Side-chain substitutions in a nanobody against an addiction module toxin

The target is an addiction module toxin from the Patescibacteria group.

Target sequence, possibly a single domain: MYSIIRTKAFERSYKRLKQSGMKEQVIDSLKNVIDTLASGKTLASNHRDHKLTGYFSEYRECHVRPNLLLVYQIDHGNLILILVDIGSHPYLFG

Starting nanobody, numbered sequentially along the chain: EVQLLESGGGLVQPGGSLRLSCAASGRISGFSSMAWFRQAPGKERELVSEIFLLGRTDYADSVKGRFTISRDNSKNTLYLQMNSLKPEDTAVYYCNAERQTLDDDYDYWGQGTLVTVSS

Every structure here is computed, and every binding outcome is a prediction from a modeled interface rather than a measurement.

The first design combines L54Y and D58I in CDR2 with L102I in CDR3, and computed binding goes down sharply. Originally, L54 lies against the target's F56, V71 and F93, D58 pairs with its R16, and L102 touches its I5 and I80. The variant cannot be placed reliably. Tyrosine may be too large or polar for the hydrophobic patch, but its effect is not isolated. The starting nanobody remains the incumbent, the best design so far.

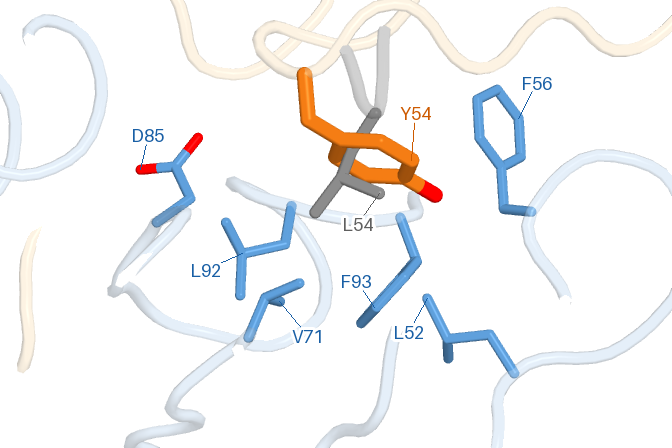
L54Y, with the old side chain gray and the new one orange, among target residues in blue, including F56, V71 and F93. These views use one predicted model apiece and draw its polar contacts as dashes; the text counts only contacts that most of the models share.

R27K, in CDR1, is predicted to be harmless. Both side chains are positively charged and neither holds a steady target contact here. With nothing gained, the incumbent stays.

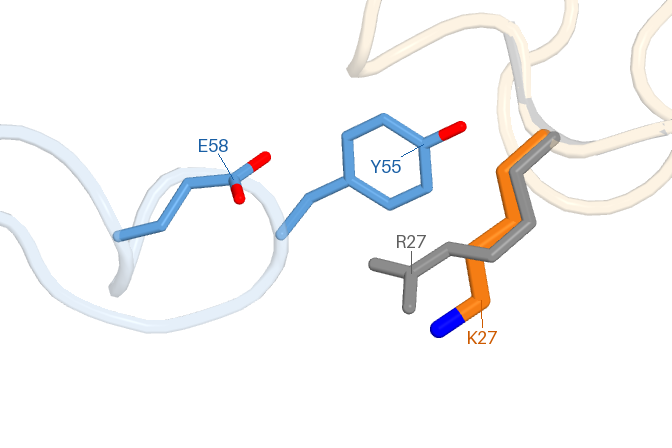
R27K with target residues Y55 and E58.

With G55A in CDR2, computed binding goes down. The glycine only grazes target L92, and the alanine variant has no dependable bound arrangement. The loop may lack room for a methyl group, or need a backbone shape that glycine adopts more easily.

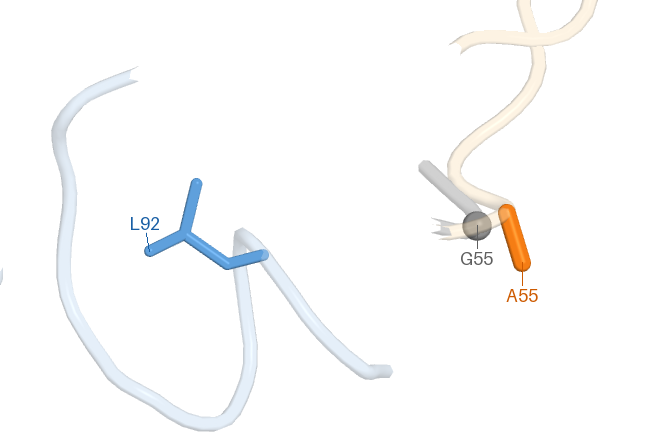
G55A beside target L92.

D105Y in CDR3 leaves computed binding about level and is not kept. Neither residue engages the target steadily. Binder Q100 loses a hydrogen bond to the backbone of target K8, and binder L102 leaves target I5, apparently at little cost.

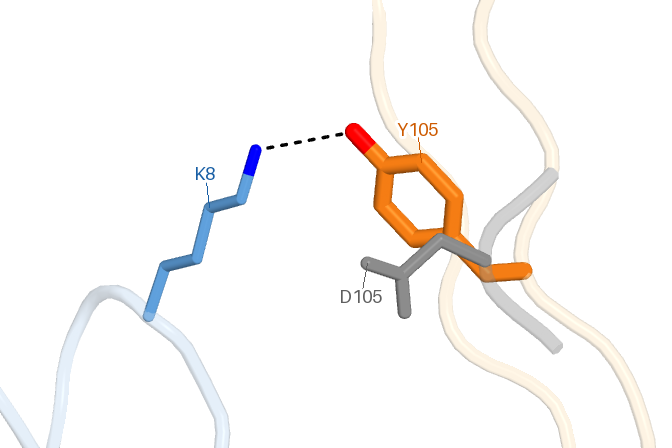
D105Y with target K8.

The CDR3 pair E98V and T101G is predicted to be harmless, without displacing the incumbent. Valine gives up the glutamate's packing and salt bridge with target K8, while position 101 brushes target I5 before and after. The salt bridge seems dispensable, as charge pairs competing with water often are.

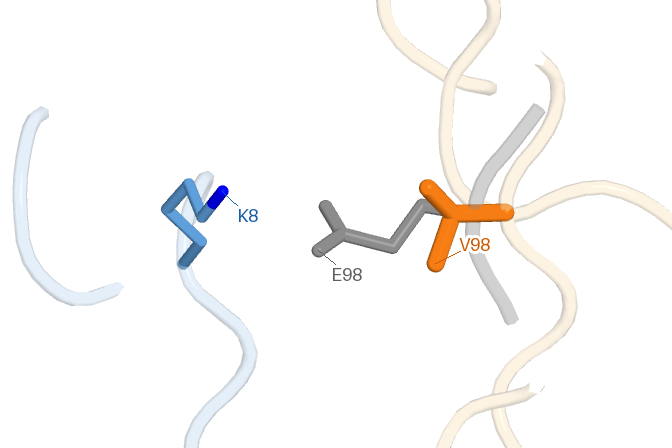
E98V with target K8.

S32I in CDR1 makes computed binding go up. The serine has no steady partner, whereas isoleucine rests against target T7 and V84. Binder L53 also gains contact with target F56, and binder Q100 with target I82, although some other contacts lapse. The branched hydrocarbon plausibly covers nonpolar surface that serine cannot reach. This design becomes the incumbent.

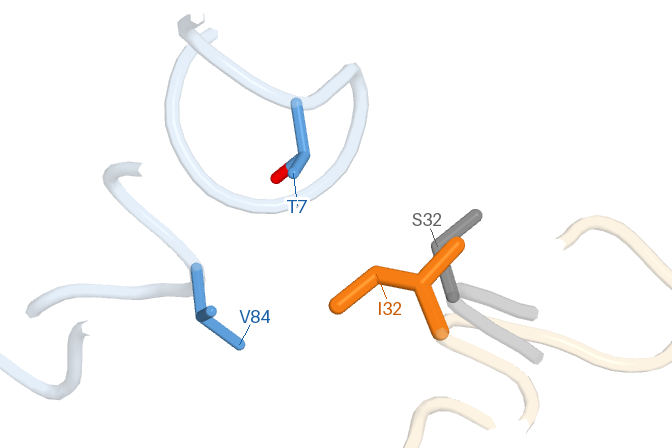
S32I with target T7 and V84.

Together, R56Y in CDR2 and E98Q and L102Y in CDR3 are predicted to be very harmful. In the incumbent, R56 forms a salt bridge with target D85 and hydrogen bonds with the target's S13, Y91 and A9 backbone. Binder E98 pairs with target K8, and L102 meets target N78 and I80. No trustworthy complex emerges for the variant. The arginine's loss is a likely cause, since tyrosine supplies neither its charge nor its several hydrogen-bond donors, but the other substitutions may contribute.

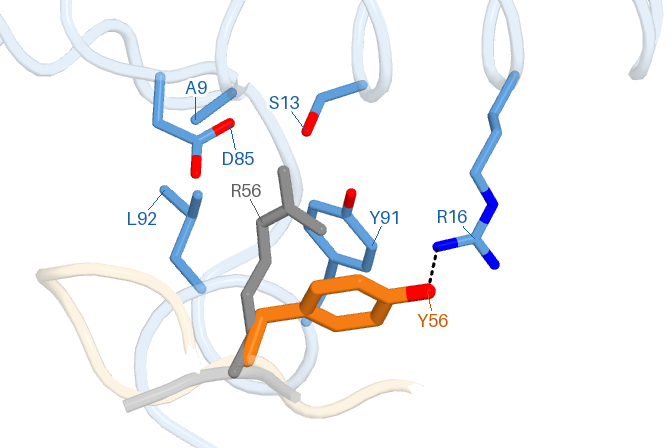
R56Y among target A9, S13, R16, D85, Y91 and L92.

The next design carries I28L in CDR1 with R99K and T101G in CDR3, and computed binding goes up. Unlike the isoleucine, L28 makes a backbone hydrogen bond to target Y55. Its neighbors engage too: R27 leans on target Y55, and S29 forms backbone hydrogen bonds to target Y55 and Y59. Position 99 still has no steady partner, and position 101 still skims target I5. Better seating of CDR1 is a reasonable explanation, though no substitution is tested alone. All three are carried forward.

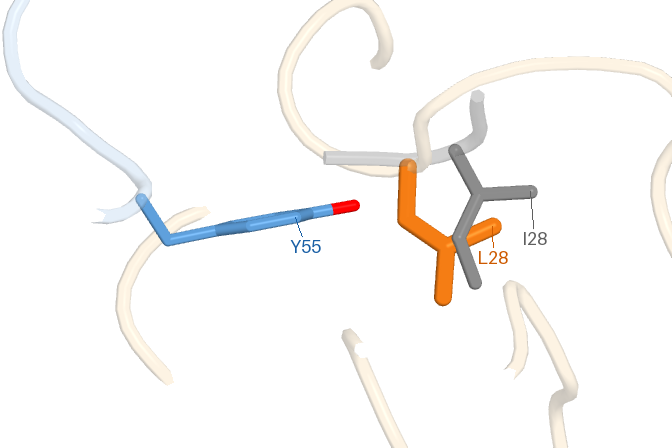
I28L beside target Y55.

F52Y in CDR2 and Y106I in CDR3 are jointly predicted to be helpful, and both enter the incumbent. Binder Y52 preserves the ring's contact with target A9 and adds a hydrogen bond to target R12, which its hydroxyl makes possible. Position 106 has no lasting contact in either form, but an indirect effect cannot be excluded.

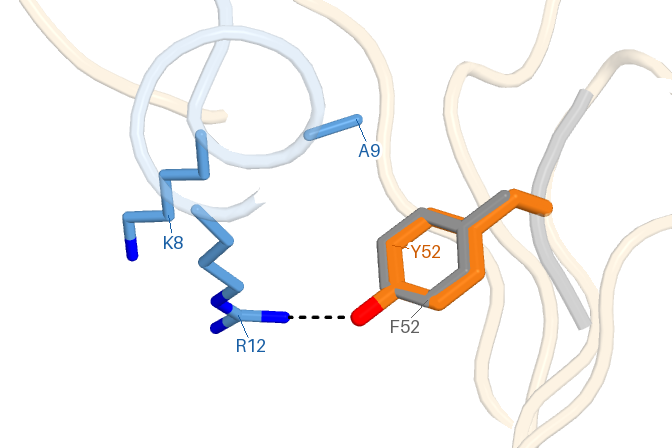
F52Y with target K8, A9 and R12.

After the reversions Y52F and K99R, computed binding is essentially unchanged. Phenylalanine stays against target A9 but loses the hydrogen bond to target R12, and position 99 remains unengaged. That bond alone is therefore a doubtful explanation for the preceding gain. The incumbent keeps Y52 and K99.

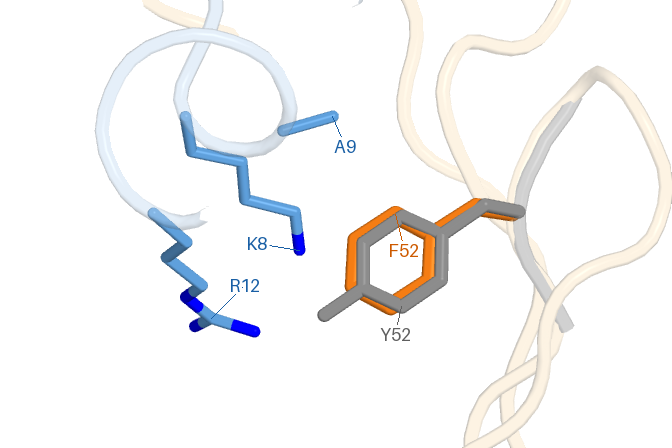
Y52F with target K8, A9 and R12.

Combining D58E in CDR2 with E98T in CDR3 sends computed binding up. By this stage binder D58 has no steady contact, and the longer glutamate reaches target R16 to form a salt bridge. Binder E98 only grazes target K8, whereas threonine sits against it and forms a hydrogen bond. Either new contact with this positively charged part of the target could account for the gain, and both substitutions are retained.

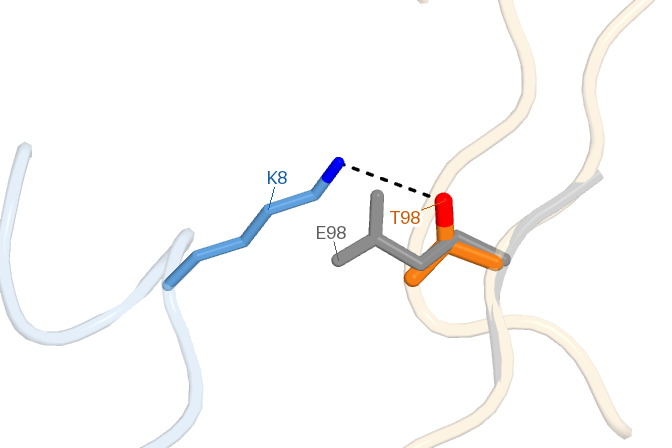
E98T beside target K8.

R27Y in CDR1 with L53F in CDR2 is predicted to be strongly harmful. Binder R27 lies along target Y55 and hydrogen-bonds to its backbone. Tyrosine does neither, and binder L28 and S29 also lose their hold on Y55. Phenylalanine keeps the leucine's contacts with target F56 and Y59 and extends to Y55, so the larger ring may be crowding CDR1 away. The incumbent stands.

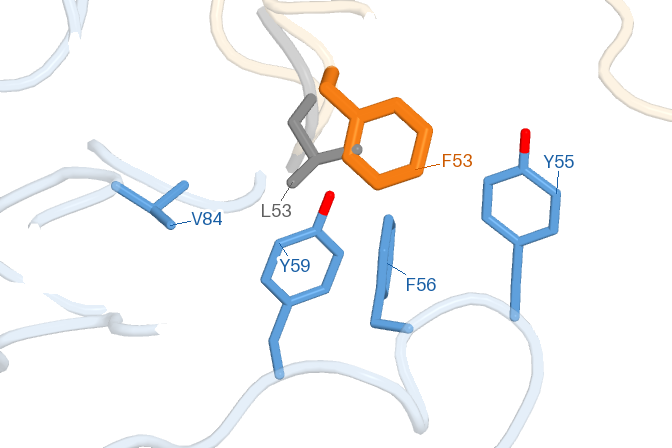
L53F among target Y55, F56, Y59 and V84.

When I32Y in CDR1 accompanies L53S and E58R in CDR2, computed binding goes down steeply. The incumbent's I32 contacts target T7 and K8, its L53 contacts target F56 and Y59, and its E58 pairs with target R16. The variant's placement is too uncertain to interpret. Added bulk at 32, lost hydrophobic surface at 53 and a positive charge facing R16 are all possible causes.

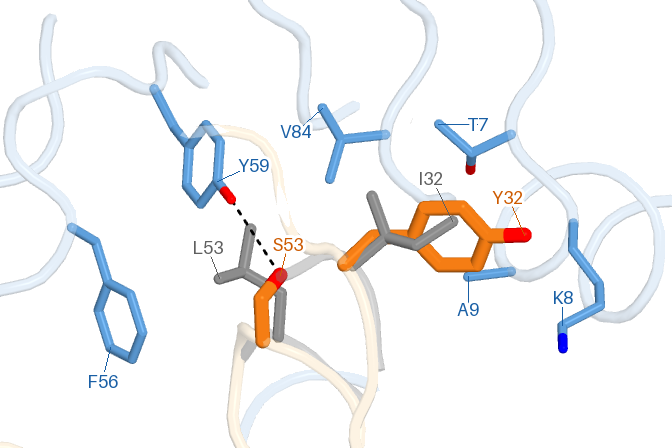
L53S and I32Y with target residues including T7, K8, F56 and Y59.

A design with L28I and S29Q in CDR1 and G55L in CDR2 is predicted to be very harmful. The backbone hydrogen bonds from CDR1 to target Y55 and Y59 disappear, leaving I28 just brushing target Y55 and Q29 just brushing target E58. Binder R27 lets go as well. Leucine at 55 reaches target F56, while binder L53 loses that contact, suggesting that a side chain in place of glycine displaces existing packing.

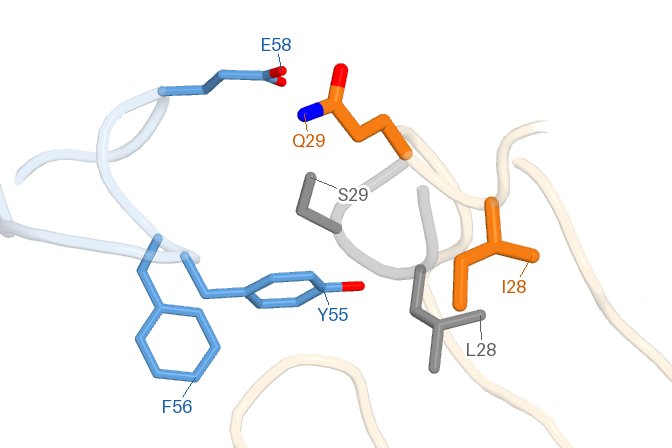
S29Q and L28I with target Y55, F56 and E58.

D104G in CDR3 is predicted to be helpful and joins the incumbent. Neither residue has a steady target contact, so the contacts do not explain the gain. Removing a charge or freeing the backbone might let the loop settle differently.

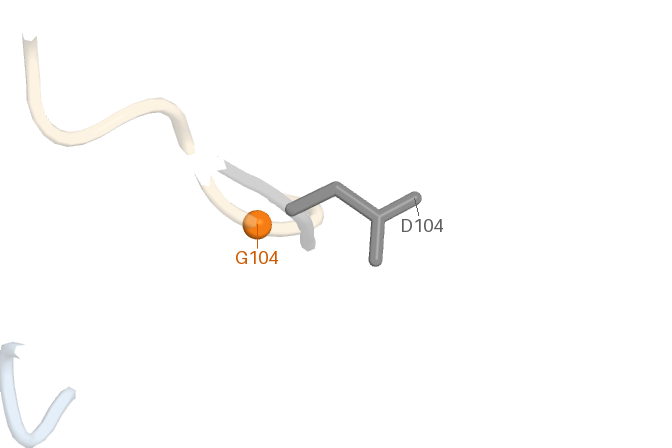
D104G, with no target residue near enough to be drawn.

With Y52E, G55T and R56N, all in CDR2, computed binding goes far down. The substitutions remove the ring against target A9, put a branched side chain where glycine skirts target L92, F93 and G94, and shorten the residue that reaches target S13, D85 and Y91. No reliable bound structure results. Neutral asparagine is unlikely to sustain the arginine's network, although any of the three could be responsible.

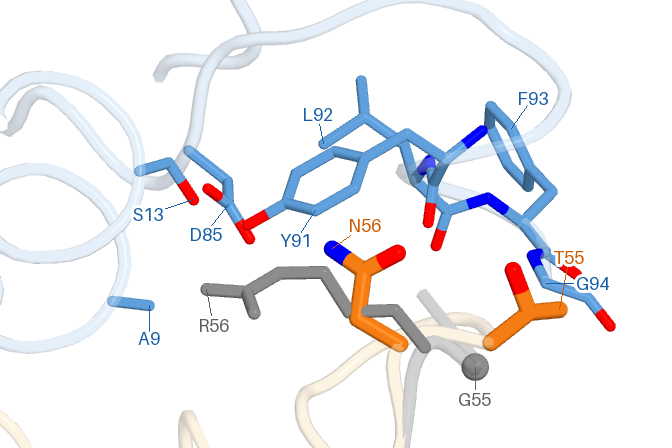
R56N and G55T, laid onto the incumbent's pose, with target residues including S13, D85, Y91 and L92.

Pairing S29N in CDR1 with R56Y in CDR2 is predicted to be severely harmful. The incumbent's S29 hydrogen-bonds to the target's Y55, E58 and Y59, and its R56 ties into the polar site around target D85. The variant cannot be positioned with confidence. Each design lacking R56 fares this way, which points to the arginine, though it is never replaced alone.

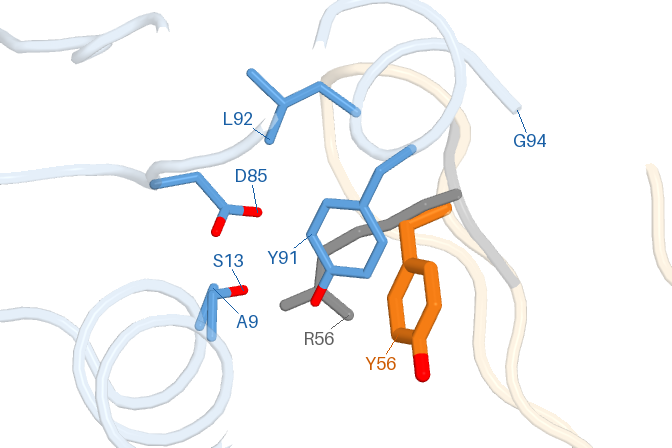
R56Y, laid onto the incumbent's pose, with target residues including A9, S13, D85 and Y91.

Y52R alone drives computed binding sharply down. The arginine keeps contact with target A9 and reaches target S13, Y91 and D85, but replaces the hydrogen bond to target R12 with a close approach of positive charges. Binder I32, S33 and E50 lose contacts with target K8, which binder D105 takes up. Repulsion, and competition for partners that R56 already serves, probably outweigh the new bonds.

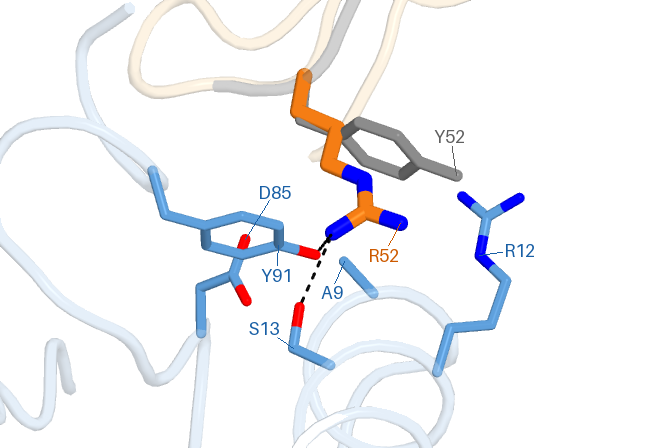
Y52R among target A9, R12, S13, D85 and Y91.

With L28I in CDR1 and L53A and E58N in CDR2, computed binding goes down. Position 28 releases target Y55, and binder R27 and S29 lose their hydrogen bonds to it. Alanine still touches target Y59 but no longer reaches F56. Binder position 58 has no steady contact before or after, so a loosened CDR1 and reduced packing at 53 are the likelier causes.

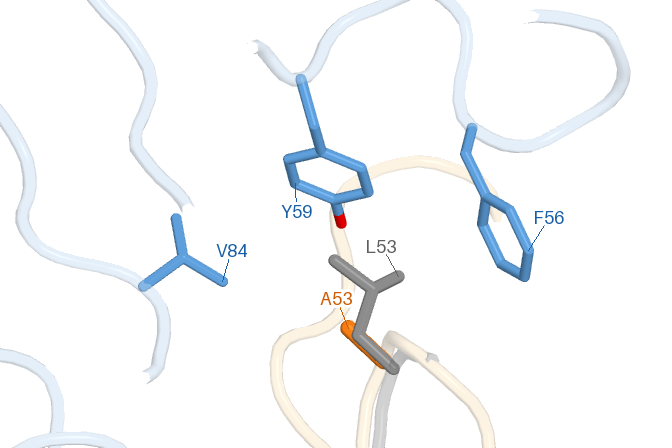
L53A with target F56, Y59 and V84.

The best design overall is the incumbent established by D104G, which also carries I28L, S32I, F52Y, D58E, E98T, R99K, T101G and Y106I. Its computed binding is far above that of the starting nanobody, and its interface is modeled with confidence.

Final sequence: EVQLLESGGGLVQPGGSLRLSCAASGRLSGFISMAWFRQAPGKERELVSEIYLLGRTEYADSVKGRFTISRDNSKNTLYLQMNSLKPEDTAVYYCNATKQGLDGDIDYWGQGTLVTVSS

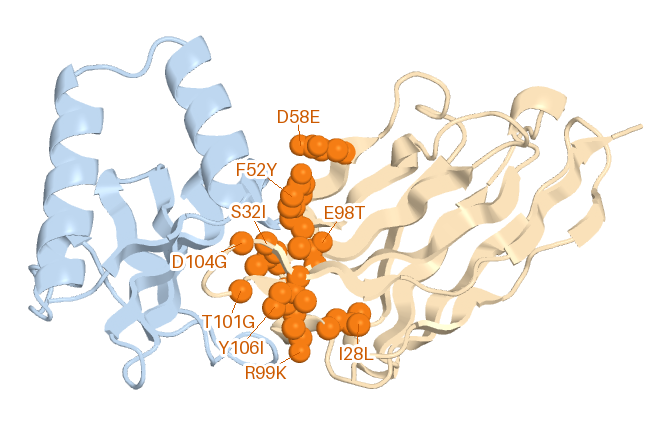
The whole final complex, with the target pale blue, the binder pale orange and side chains that differ from the start as orange spheres.

Against this target, the predictions favor a CDR2 that combines hydrophobic packing with a well-placed positive charge. Leucine at 53 covers target F56 and Y59, leucine at 54 meets target V71, L92 and F93, and glycine is preferred at 55. Arginine at 56 links target A9, S13, D85 and Y91. An aromatic ring at 52, either tyrosine or phenylalanine, lies on target A9, while binder E50 pairs with target K8 and R12.

They also favor a CDR1 seated against target Y55 through R27, L28 and S29, largely by backbone hydrogen bonds, with isoleucine at 32 against target T7. CDR3 appears more tolerant. In the final model its T98 meets target K8, Q100 meets target I5 and T7, and L102 meets target I80, while glycine is favored over aspartate at 104 without a steady contact.

The clearest things to avoid are arginine at 52, next to target R12, and even a small side chain at 55. Combined substitutions also argue against replacing R56, changing the size of the leucines at 53 and 54, or disturbing the seated residues 27 to 29. Added contacts are predicted to be a poor trade when they come with the loss of CDR1's hold on the target.